Design review: a minibinder against a MobA-like NTP transferase domain protein

The target is a MobA-like NTP transferase domain-containing protein from Actinomycetota, and the sequence shown may be a single domain of it. Its site brings together loops and helices from the early part of the chain and from near the C-terminus.

Target sequence: MSPTLVIMAGGLGTRFGGDKQLIPVGPGGETFLDLAITDAAESGIHEVLIVARTNLDALLRQHLETQDHSASSIRIAHQDSFGPARSKPWGTGHAVLCAAAESSGSLVVLNADDYYGTGGSALAAEGLSGDDEERAVLVAYELEGTLSPDGLVSRGVCELEGGHLVGLVETHGIRKVGGQIHAEDPPGRLDPVTPVSMNLWGLPRRVLDQLDRQWSDFHSANSDDKDIEFLLPEAIEQQRARGLVIVDVVRSGESWMGITNPEDLAVARRAFAGGL

Starting binder, a helical design of 93 residues: SEALEAMEKLAKYVRNSEKEAVELMKELYKEFSGDEDVDEKELEKNMKEVYKAMKKWEEGIEKDLEKVVKAMKKNGLPDDMIFFLAEVLMKLQ

Computed backbone of the complex, before any changes:
């Protein structure tokens, strides 16, 4: 059974909708969100759930009408209407639960503002093949290809044993200096080919059920906090550390691209000028 | 939505009226930056420079988005406003 593609678009928006998820990169006005939908459909993934805030719904629907997604069934879930209200979204783990509540079967989850290569969602779906409800998939990218030329990044560094995750270490203050990659926290040097999470996951229903229980505990402990987030990578790592899930790491051979700064937009537009 | 209306309005003004485009961009700057204590002469000067870059783009004289983004940064626009204006530039094509 083909999974549902979940596109996480629930980040903080601006009054004027300057949300990066709708930034056109292709000559037909295609955004990374559109590319993800098209690439997934080419791989047999036709069910799409976009998780967004209510204030983006009209802009998102208007944009989708400009694009040919006739091969896909696209729905929008409103993260800000799911569960307890808060002005700041509760985080990527909460976004996934919002999607899980409106779907059945396994999920392939990715960020709306990233490009994962044409095969990214297919790799996640292939890793979900079979009926092992205790196995999740993380599609990993090479660290060097995820760095900012002028700034620090934070990345989930994958520690592997036999192709399985044995640790997912959120690593802060990563930059390249003098041809070497350094991190501030935890401090150290990192190999350019170090596998890192870019938040592209394959999640079976049992893992989603466990996520729901984690969310209940998280909210009970933090209901008055205005800023704390329930993050998907942390929640899955917690399941893994408790022996509740085995996370298969599939290394993508493709380049990841993100639009964090306006300079990234020019790079992305050049990359997709030819309709890719 | 409010964002789409503002984008369409600014695109229309870039095509048709420097004065109205500059005034709208000054308003947008205050909204995106949250800075209400601006030097109005400096702001107007900066928004006129941004308008010139957007007009060259609209007229097809400038085809390099990177140059337009650099002009926006040079004139002090915050990143989220630059993303907003980049969408307006796409509508001007």
């Amino acid at each position: 059974m083909s999974p549902t593609l979940v596109i996480m678009a629930g980040g903080l928006g601006t009054r004027f909708g300057g949300d990066k998820q709708l930034i056109p990169v292709g000559p037909g006005g295609e955004t990374f969100l559109d590319l993800a939908i098209t690439d997934a459909a080419e791989s047999g993934i036709h069910e799409v759930l976009i998780v967004a805030r209510t204030n983006l719904d009209a802009l998102l629907r208007q944009h989708l009408e400009t694009q040919d997604h006739s091969a896909s069934s696209i729905r929008i879930a409103h993260q800000d209407s799911f569960g307890p209200a808060r002005s700041k979204p509760w985080g990527t783990g909460h976004a996934v639960l919002c999607a899980a509540a409106e779907s059945s079967g396994s999920l392939v989850v990715l960020n709306a503002d990233d490009y994962y290569g044409t095969g990214g969602s297919a790799l996640a779906a292939e890793g979900l093949s079979g009926d092992d409800e205790e196995r999740a998939v993380l599609v990993a990218y090479e660290l060097e290809g995820t760095l900012s030329p002028d700034g620090l990044v934070s990345r989930g560094v994958c520690e592997l044993e036999g192709g399985h995750l044995v640790g997912l270490v959120e690593t802060h203050g990563i930059r390249k200096v003098g041809g070497q990659i350094h991190a501030e926290d935890p401090p150290g040097r990192l190999d350019p080919v170090t596998p890192v999470s870019m938040n592209l996951w394959g999640l079976p229903r049992r893992v989603l059920d466990q996520l729901d229980r984690q969310w209940s505990d998280f909210h009970s402990a933090n209901s008055d906090d205005k800023d704390i987030e329930f993050l998907l990578p942390e929640a899955i790592e917690q399941q893994r550390a408790r022996g509740l899930v085995i996370v298969d790491v599939v290394r993508s051979g493709e380049s990841w691209m993100g639009i964090t700064n306006p300079e990234d937009l020019a790079v992305a537009r050049r990359a997709f000028a030819g309709g890719l | 939505s409010e964002a789409l209306e503002a984008m369409e309005k600014l695109a229309k003004y870039v095509r048709n009226s420097e004065k109205e485009a500059v005034e709208l961009m000054k308003e947008l700057y205050k909204e995106f930056s949250g800075d209400e204590d601006v030097d109005e002469k400096e702001l107007e000067k900066n928004m006129k420079e941004v308008y010139k870059a957007m007009k060259k783009w609209e007229e097809g004289i400038e085809k390099d988005l990177e140059k337009v983004v650099k002009a926006m940064k040079k004139n002090g626009l915050p990143d989220d406003m630059i993303f907003f204006l980049a969408e307006v530039l796409m509508k001007l094509q």

At the outset, binder helices 1 and 2 meet the target loop bearing Arg15 and Phe16. Helix 4 lies along the target helix spanning Pro262 to Arg270, and helix 5 reaches both regions as well as target Lys20, Ile23 and Pro24. All structures and shifts in binding described here come from computation, not experiment. Each candidate alters binder residues in the working design, meaning the best so far, and is compared with it.

Candidate 1. Changing phenylalanine 84 to histidine lowers predicted affinity. In the working design this helix 5 residue rests against target Phe16, whereas the histidine version cannot be placed reliably on the target. A smaller, more polar ring is probably a poorer partner for Phe16, and the binder keeps Phe84.

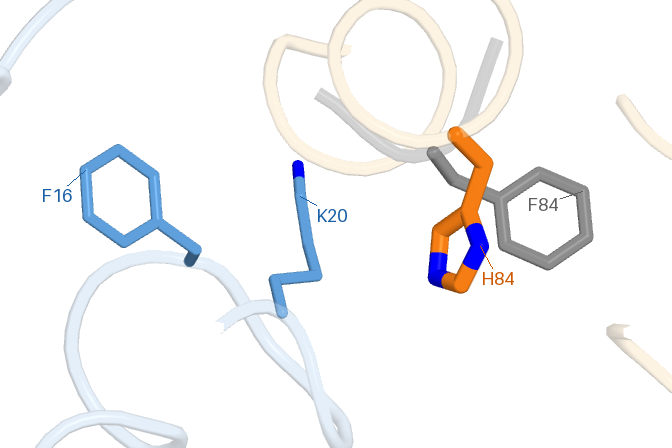
Phenylalanine 84 to histidine, with the old side chain in gray, the new one in orange, and target Phe16 and Lys20 in blue. Here and below, any dashes link polar atoms that lie close in one sampled model; the text follows the consensus of the predictions, so the two can differ.

Candidate 2. With glutamate 87 to phenylalanine, the candidate outperforms the working design in silico. The glutamate, on helix 5, only grazes target Leu22 and Ile23, while the ring settles against both and against Asp19. The likely benefit is that a nonpolar group now covers a hydrophobic patch, and a negative charge leaves the vicinity of an aspartate. Phe87 is carried forward.

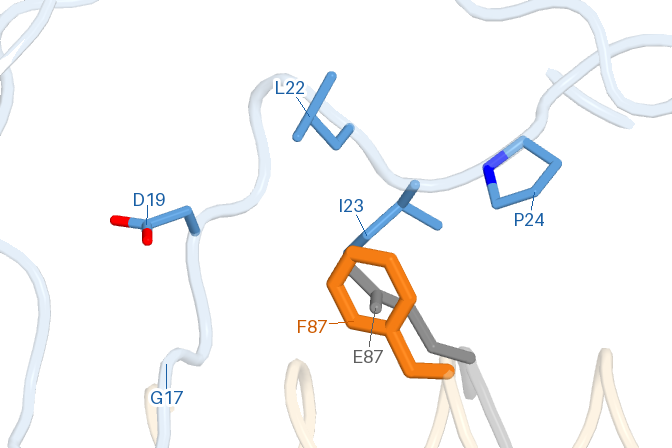
Glutamate 87 to phenylalanine, with target Asp19, Leu22, Ile23 and Pro24.

Candidate 3. Glutamate 31 to lysine, together with phenylalanine 84 to glutamate, scores below the working design. On helix 2, Lys31 still touches target Phe16 but gives up the salt bridge to Arg15. Binder Glu84 loses the ring's contact with Phe16 and puts a negative charge near target Asp19. Binder Glu2 and Leu4 also let go of target Arg15 and Gln62 respectively, while binder Phe83 gains target Thr260. Repulsion and lost packing are plausible causes, but the two changes cannot be weighed separately, and neither is kept.

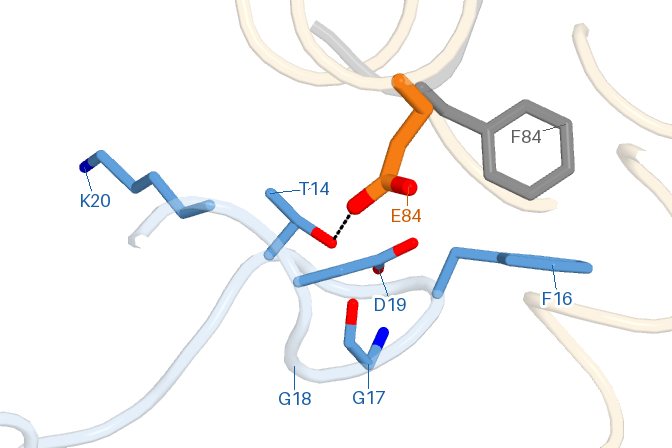
Phenylalanine 84 to glutamate, with target Phe16, Asp19 and Lys20.

Candidate 4. Pairing glutamate 2 to lysine with leucine 65 to glutamate makes predicted affinity far lower. Binder Glu2, on helix 1, forms a salt bridge with target Arg15, and Leu65, on helix 4, lies against target Leu265 and Arg269. The candidate yields no trustworthy complex, so its contacts are unknown. Either the charge reversal or the charge placed at a hydrophobic contact could be responsible, and both are dropped.

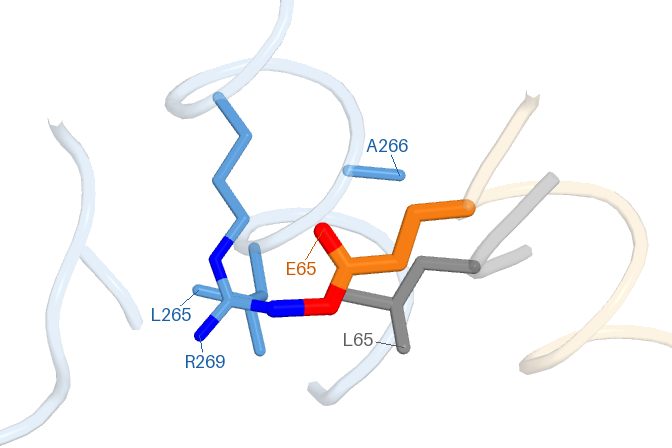
Leucine 65 to glutamate, with target Leu265, Ala266 and Arg269.

Candidate 5. Changing valine 69 to isoleucine gives higher predicted affinity. Both side chains reach from helix 4 to target Pro262, so no new partner explains the gain. The extra carbon may simply fit more snugly against the proline ring. Ile69 joins the working design.

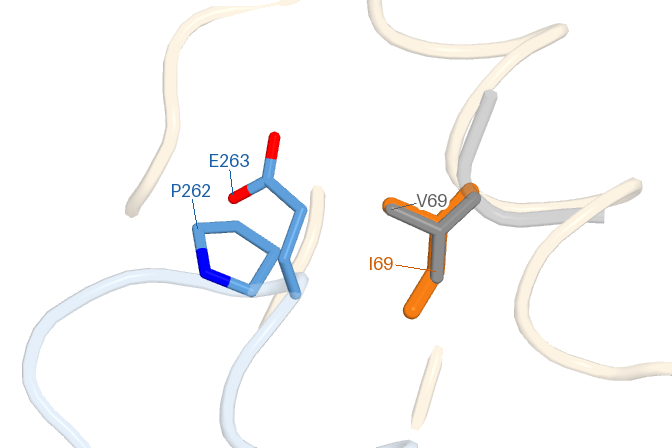
Valine 69 to isoleucine, with target Pro262 and Glu263.

Candidate 6. With serine 1 to asparagine, the candidate scores about level with the working design. The serine, at the binder's N-terminus, has no consistent partner here, and asparagine merely brushes target Asn55 and Ala58. So light a touch presumably adds little, and Ser1 stays.

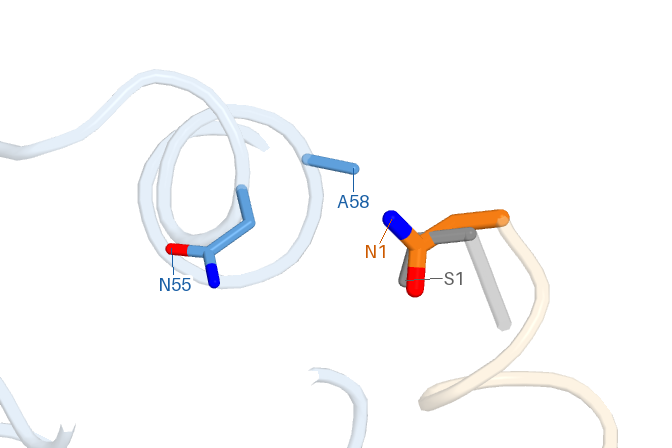
Serine 1 to asparagine, with target Asn55 and Ala58.

Candidate 7. Changing glutamate 2 to aspartate leaves predicted affinity essentially unchanged. The shorter side chain still touches target Arg15 but loses the salt bridge and a contact with Phe16, while binder Phe83 picks up target Thr260. The bridge may be worth little, or the new contact may offset its loss. Glu2 remains.

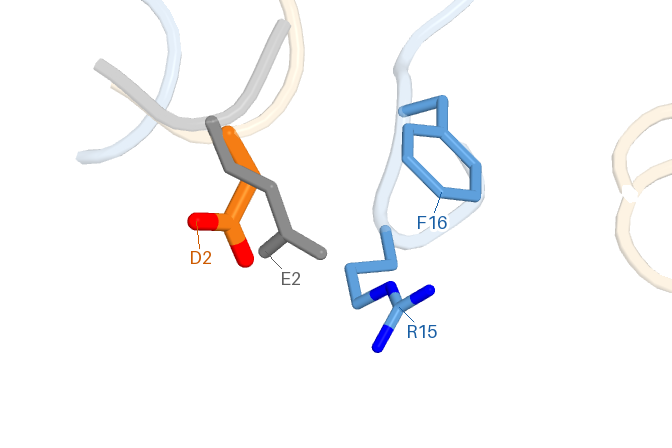
Glutamate 2 to aspartate, with target Arg15 and Phe16.

Candidate 8. Glutamate 66 to leucine, together with phenylalanine 87 to tryptophan, scores far above the working design. On helix 4, position 66 trades a salt bridge with target Arg270 for packing against Glu263 and Ala266. Binder Trp87 keeps target Leu22 and Ile23 and extends to Asp19 and Leu59, although binder Leu4 slips away from target Gln62. Both changes plausibly bury more nonpolar surface, but their individual shares are unknown. Both are carried forward.

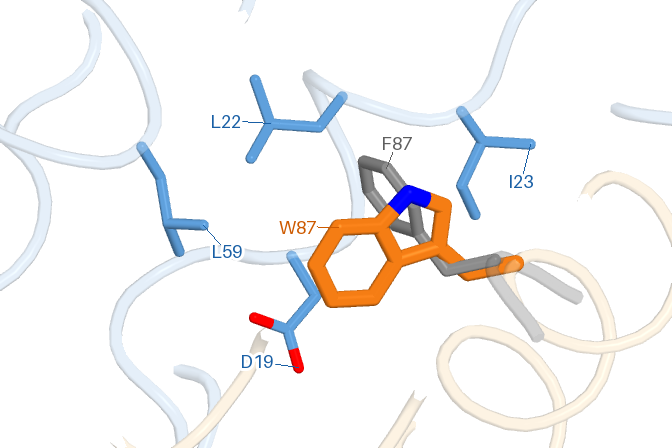
Phenylalanine 87 to tryptophan, with target Asp19, Leu22, Ile23 and Leu59.

Candidate 9. With isoleucine 69 to lysine, the candidate underperforms in silico by a wide margin. The isoleucine sits against target Pro262 and Glu263, and with lysine no dependable binding arrangement emerges. Although the nearby glutamate offers an opposite charge, this spot appears to need close nonpolar packing. Ile69 is retained.

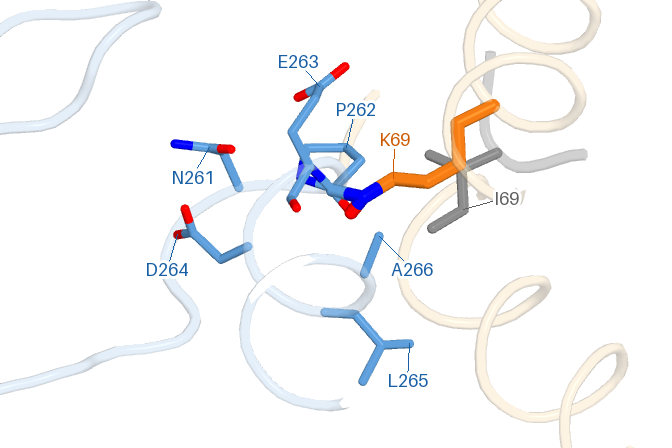
Isoleucine 69 to lysine, with the target stretch from Asn261 to Ala266.

Candidate 10. Changing isoleucine 69 to serine gives far lower predicted affinity. The binder's placement is again uncertain, leaving the fate of the contacts with target Pro262 and Glu263 unknown. Since serine is neutral, charge alone cannot explain the losses at this position. Valine, isoleucine, lysine and serine together suggest a preference for branched hydrophobic bulk, and Ile69 stays.

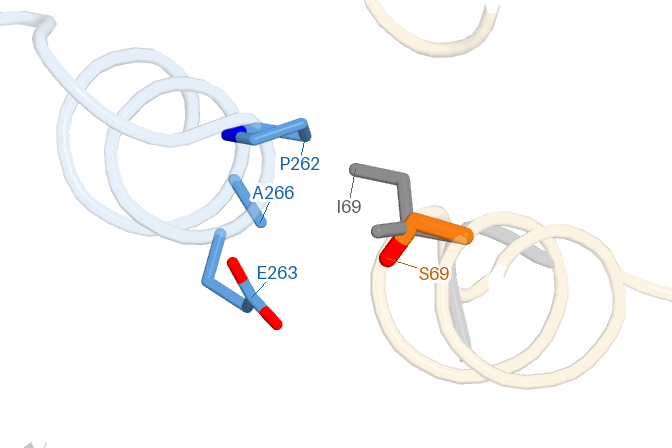
Isoleucine 69 to serine, overlaid on the working design's pose, with target Pro262, Glu263 and Ala266.

Candidate 11. Alanine 3 to glycine, together with leucine 65 to alanine, scores far below the working design. On helix 1, Ala3 presses against target Phe16, whereas glycine only skims that loop. Binder Ala65 loses target Leu265 and hardly reaches Ala266, and binder Trp87 loses target Ile23. Trimming both side chains probably loosens the fit, and glycine may also weaken the helix. Neither change is tested alone, and neither is kept.

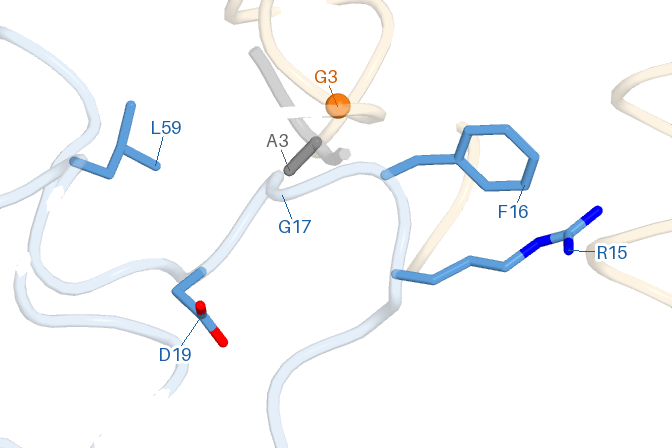
Alanine 3 to glycine, with target Arg15, Phe16 and Gly17.

Candidate 12. Pairing phenylalanine 32 to isoleucine with phenylalanine 83 to glutamine lowers predicted affinity sharply. Binder Phe32, on helix 2, meets target Phe16, while Phe83, on helix 5, nestles among target Lys20, Ile23 and the run from Ile259 to Pro262. The candidate has no reliable bound model. Its broad reach makes Phe83 a natural suspect, but the loss of Phe32 could also matter. Both phenylalanines remain.

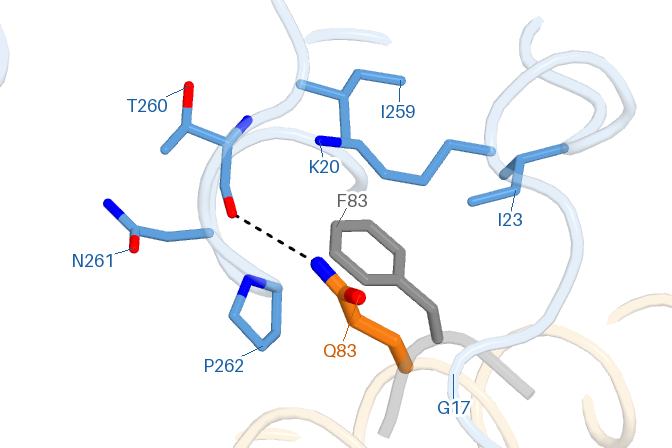
Phenylalanine 83 to glutamine, with target Lys20, Ile23 and Ile259 through Pro262.

Candidate 13. With phenylalanine 84 to asparagine, the candidate greatly underperforms in silico. Packing against target Phe16 dwindles to a glancing touch on Arg15 and Phe16, and binder Trp87 loses target Ile23 and Leu59. Phe84 is kept. In line with the histidine and glutamate candidates, its large nonpolar ring seems important, perhaps partly for seating the neighboring turn of helix 5.

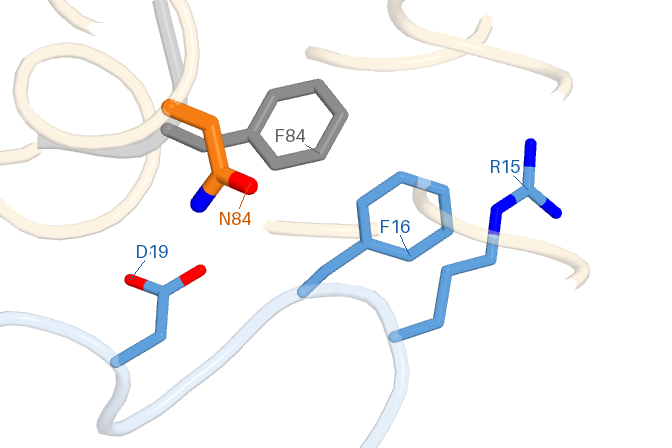
Phenylalanine 84 to asparagine, with target Arg15, Phe16 and Asp19.

Candidate 14. Changing lysine 73 to arginine makes no appreciable difference to predicted affinity. This helix 4 position keeps its salt bridge to target Glu263, though arginine lacks the lysine's packing against Pro262 and Glu263. Either positive side chain appears to serve, and Lys73 stays.

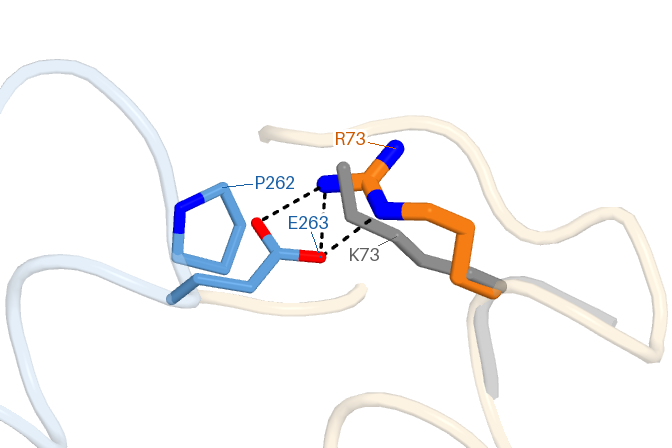
Lysine 73 to arginine, with target Pro262 and Glu263.

Candidate 15. With tryptophan 87 to glutamine, the candidate scores below the working design. Glutamine holds on to target Ile23 but no longer reaches Asp19, Leu22 or Leu59. Like the starting glutamate, it probably covers this largely hydrophobic patch less well than an aromatic ring. Trp87 is retained.

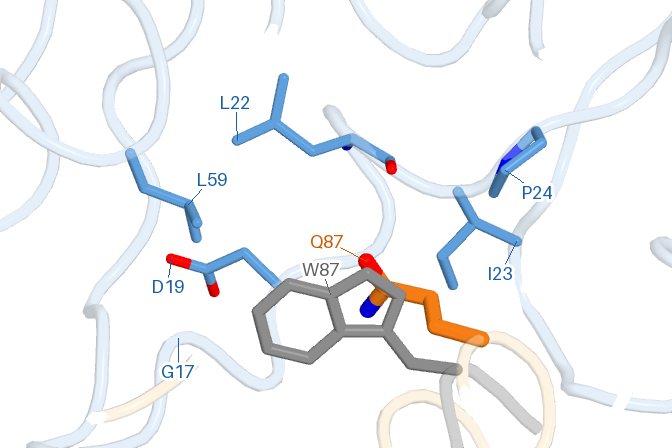
Tryptophan 87 to glutamine, with target Asp19, Leu22, Ile23 and Leu59.

The best design overall is candidate 8, whose predicted affinity is far higher than the starting binder's and whose interface is modelled with confidence. It carries glutamate 66 to leucine, valine 69 to isoleucine and, by way of phenylalanine, glutamate 87 to tryptophan.

Final sequence: SEALEAMEKLAKYVRNSEKEAVELMKELYKEFSGDEDVDEKELEKNMKEVYKAMKKWEEGIEKDLLKVIKAMKKNGLPDDMIFFLAWVLMKLQ

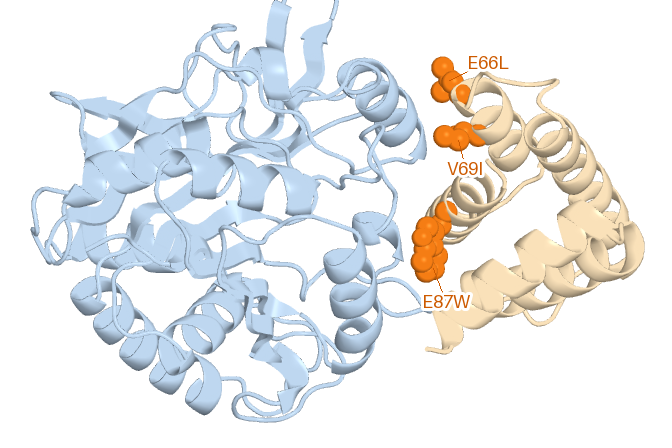
The final complex, with the target in pale blue, the binder in pale orange, and side chains that differ from the start as orange spheres.

Against this target, the predictions favor an aromatic face on binder helix 5. Phe84 meets target Phe16, and a large ring at position 87 covers target Leu22 and Ile23, with tryptophan also reaching Leu59. Binder Phe83 spans the space between target Ile23 and Pro262. On helix 4 they favor aliphatic side chains, most clearly Ile69 against target Pro262, with Leu65 and Leu66 around target Ala266. Binder Ala3 and Phe32 add to the packing around target Phe16. Support for binder positions 3, 32, 65, 66 and 83 is less direct, because each changes only as part of a pair.

There appears to be latitude at the edges, where the binder accepts asparagine at position 1, aspartate at 2, and either lysine or arginine at 73. The predictions argue against polar or charged replacements at 69, 84 and 87, even where an opposite charge lies nearby, and, more tentatively, against shrinking the side chains that face target Phe16 and Leu265.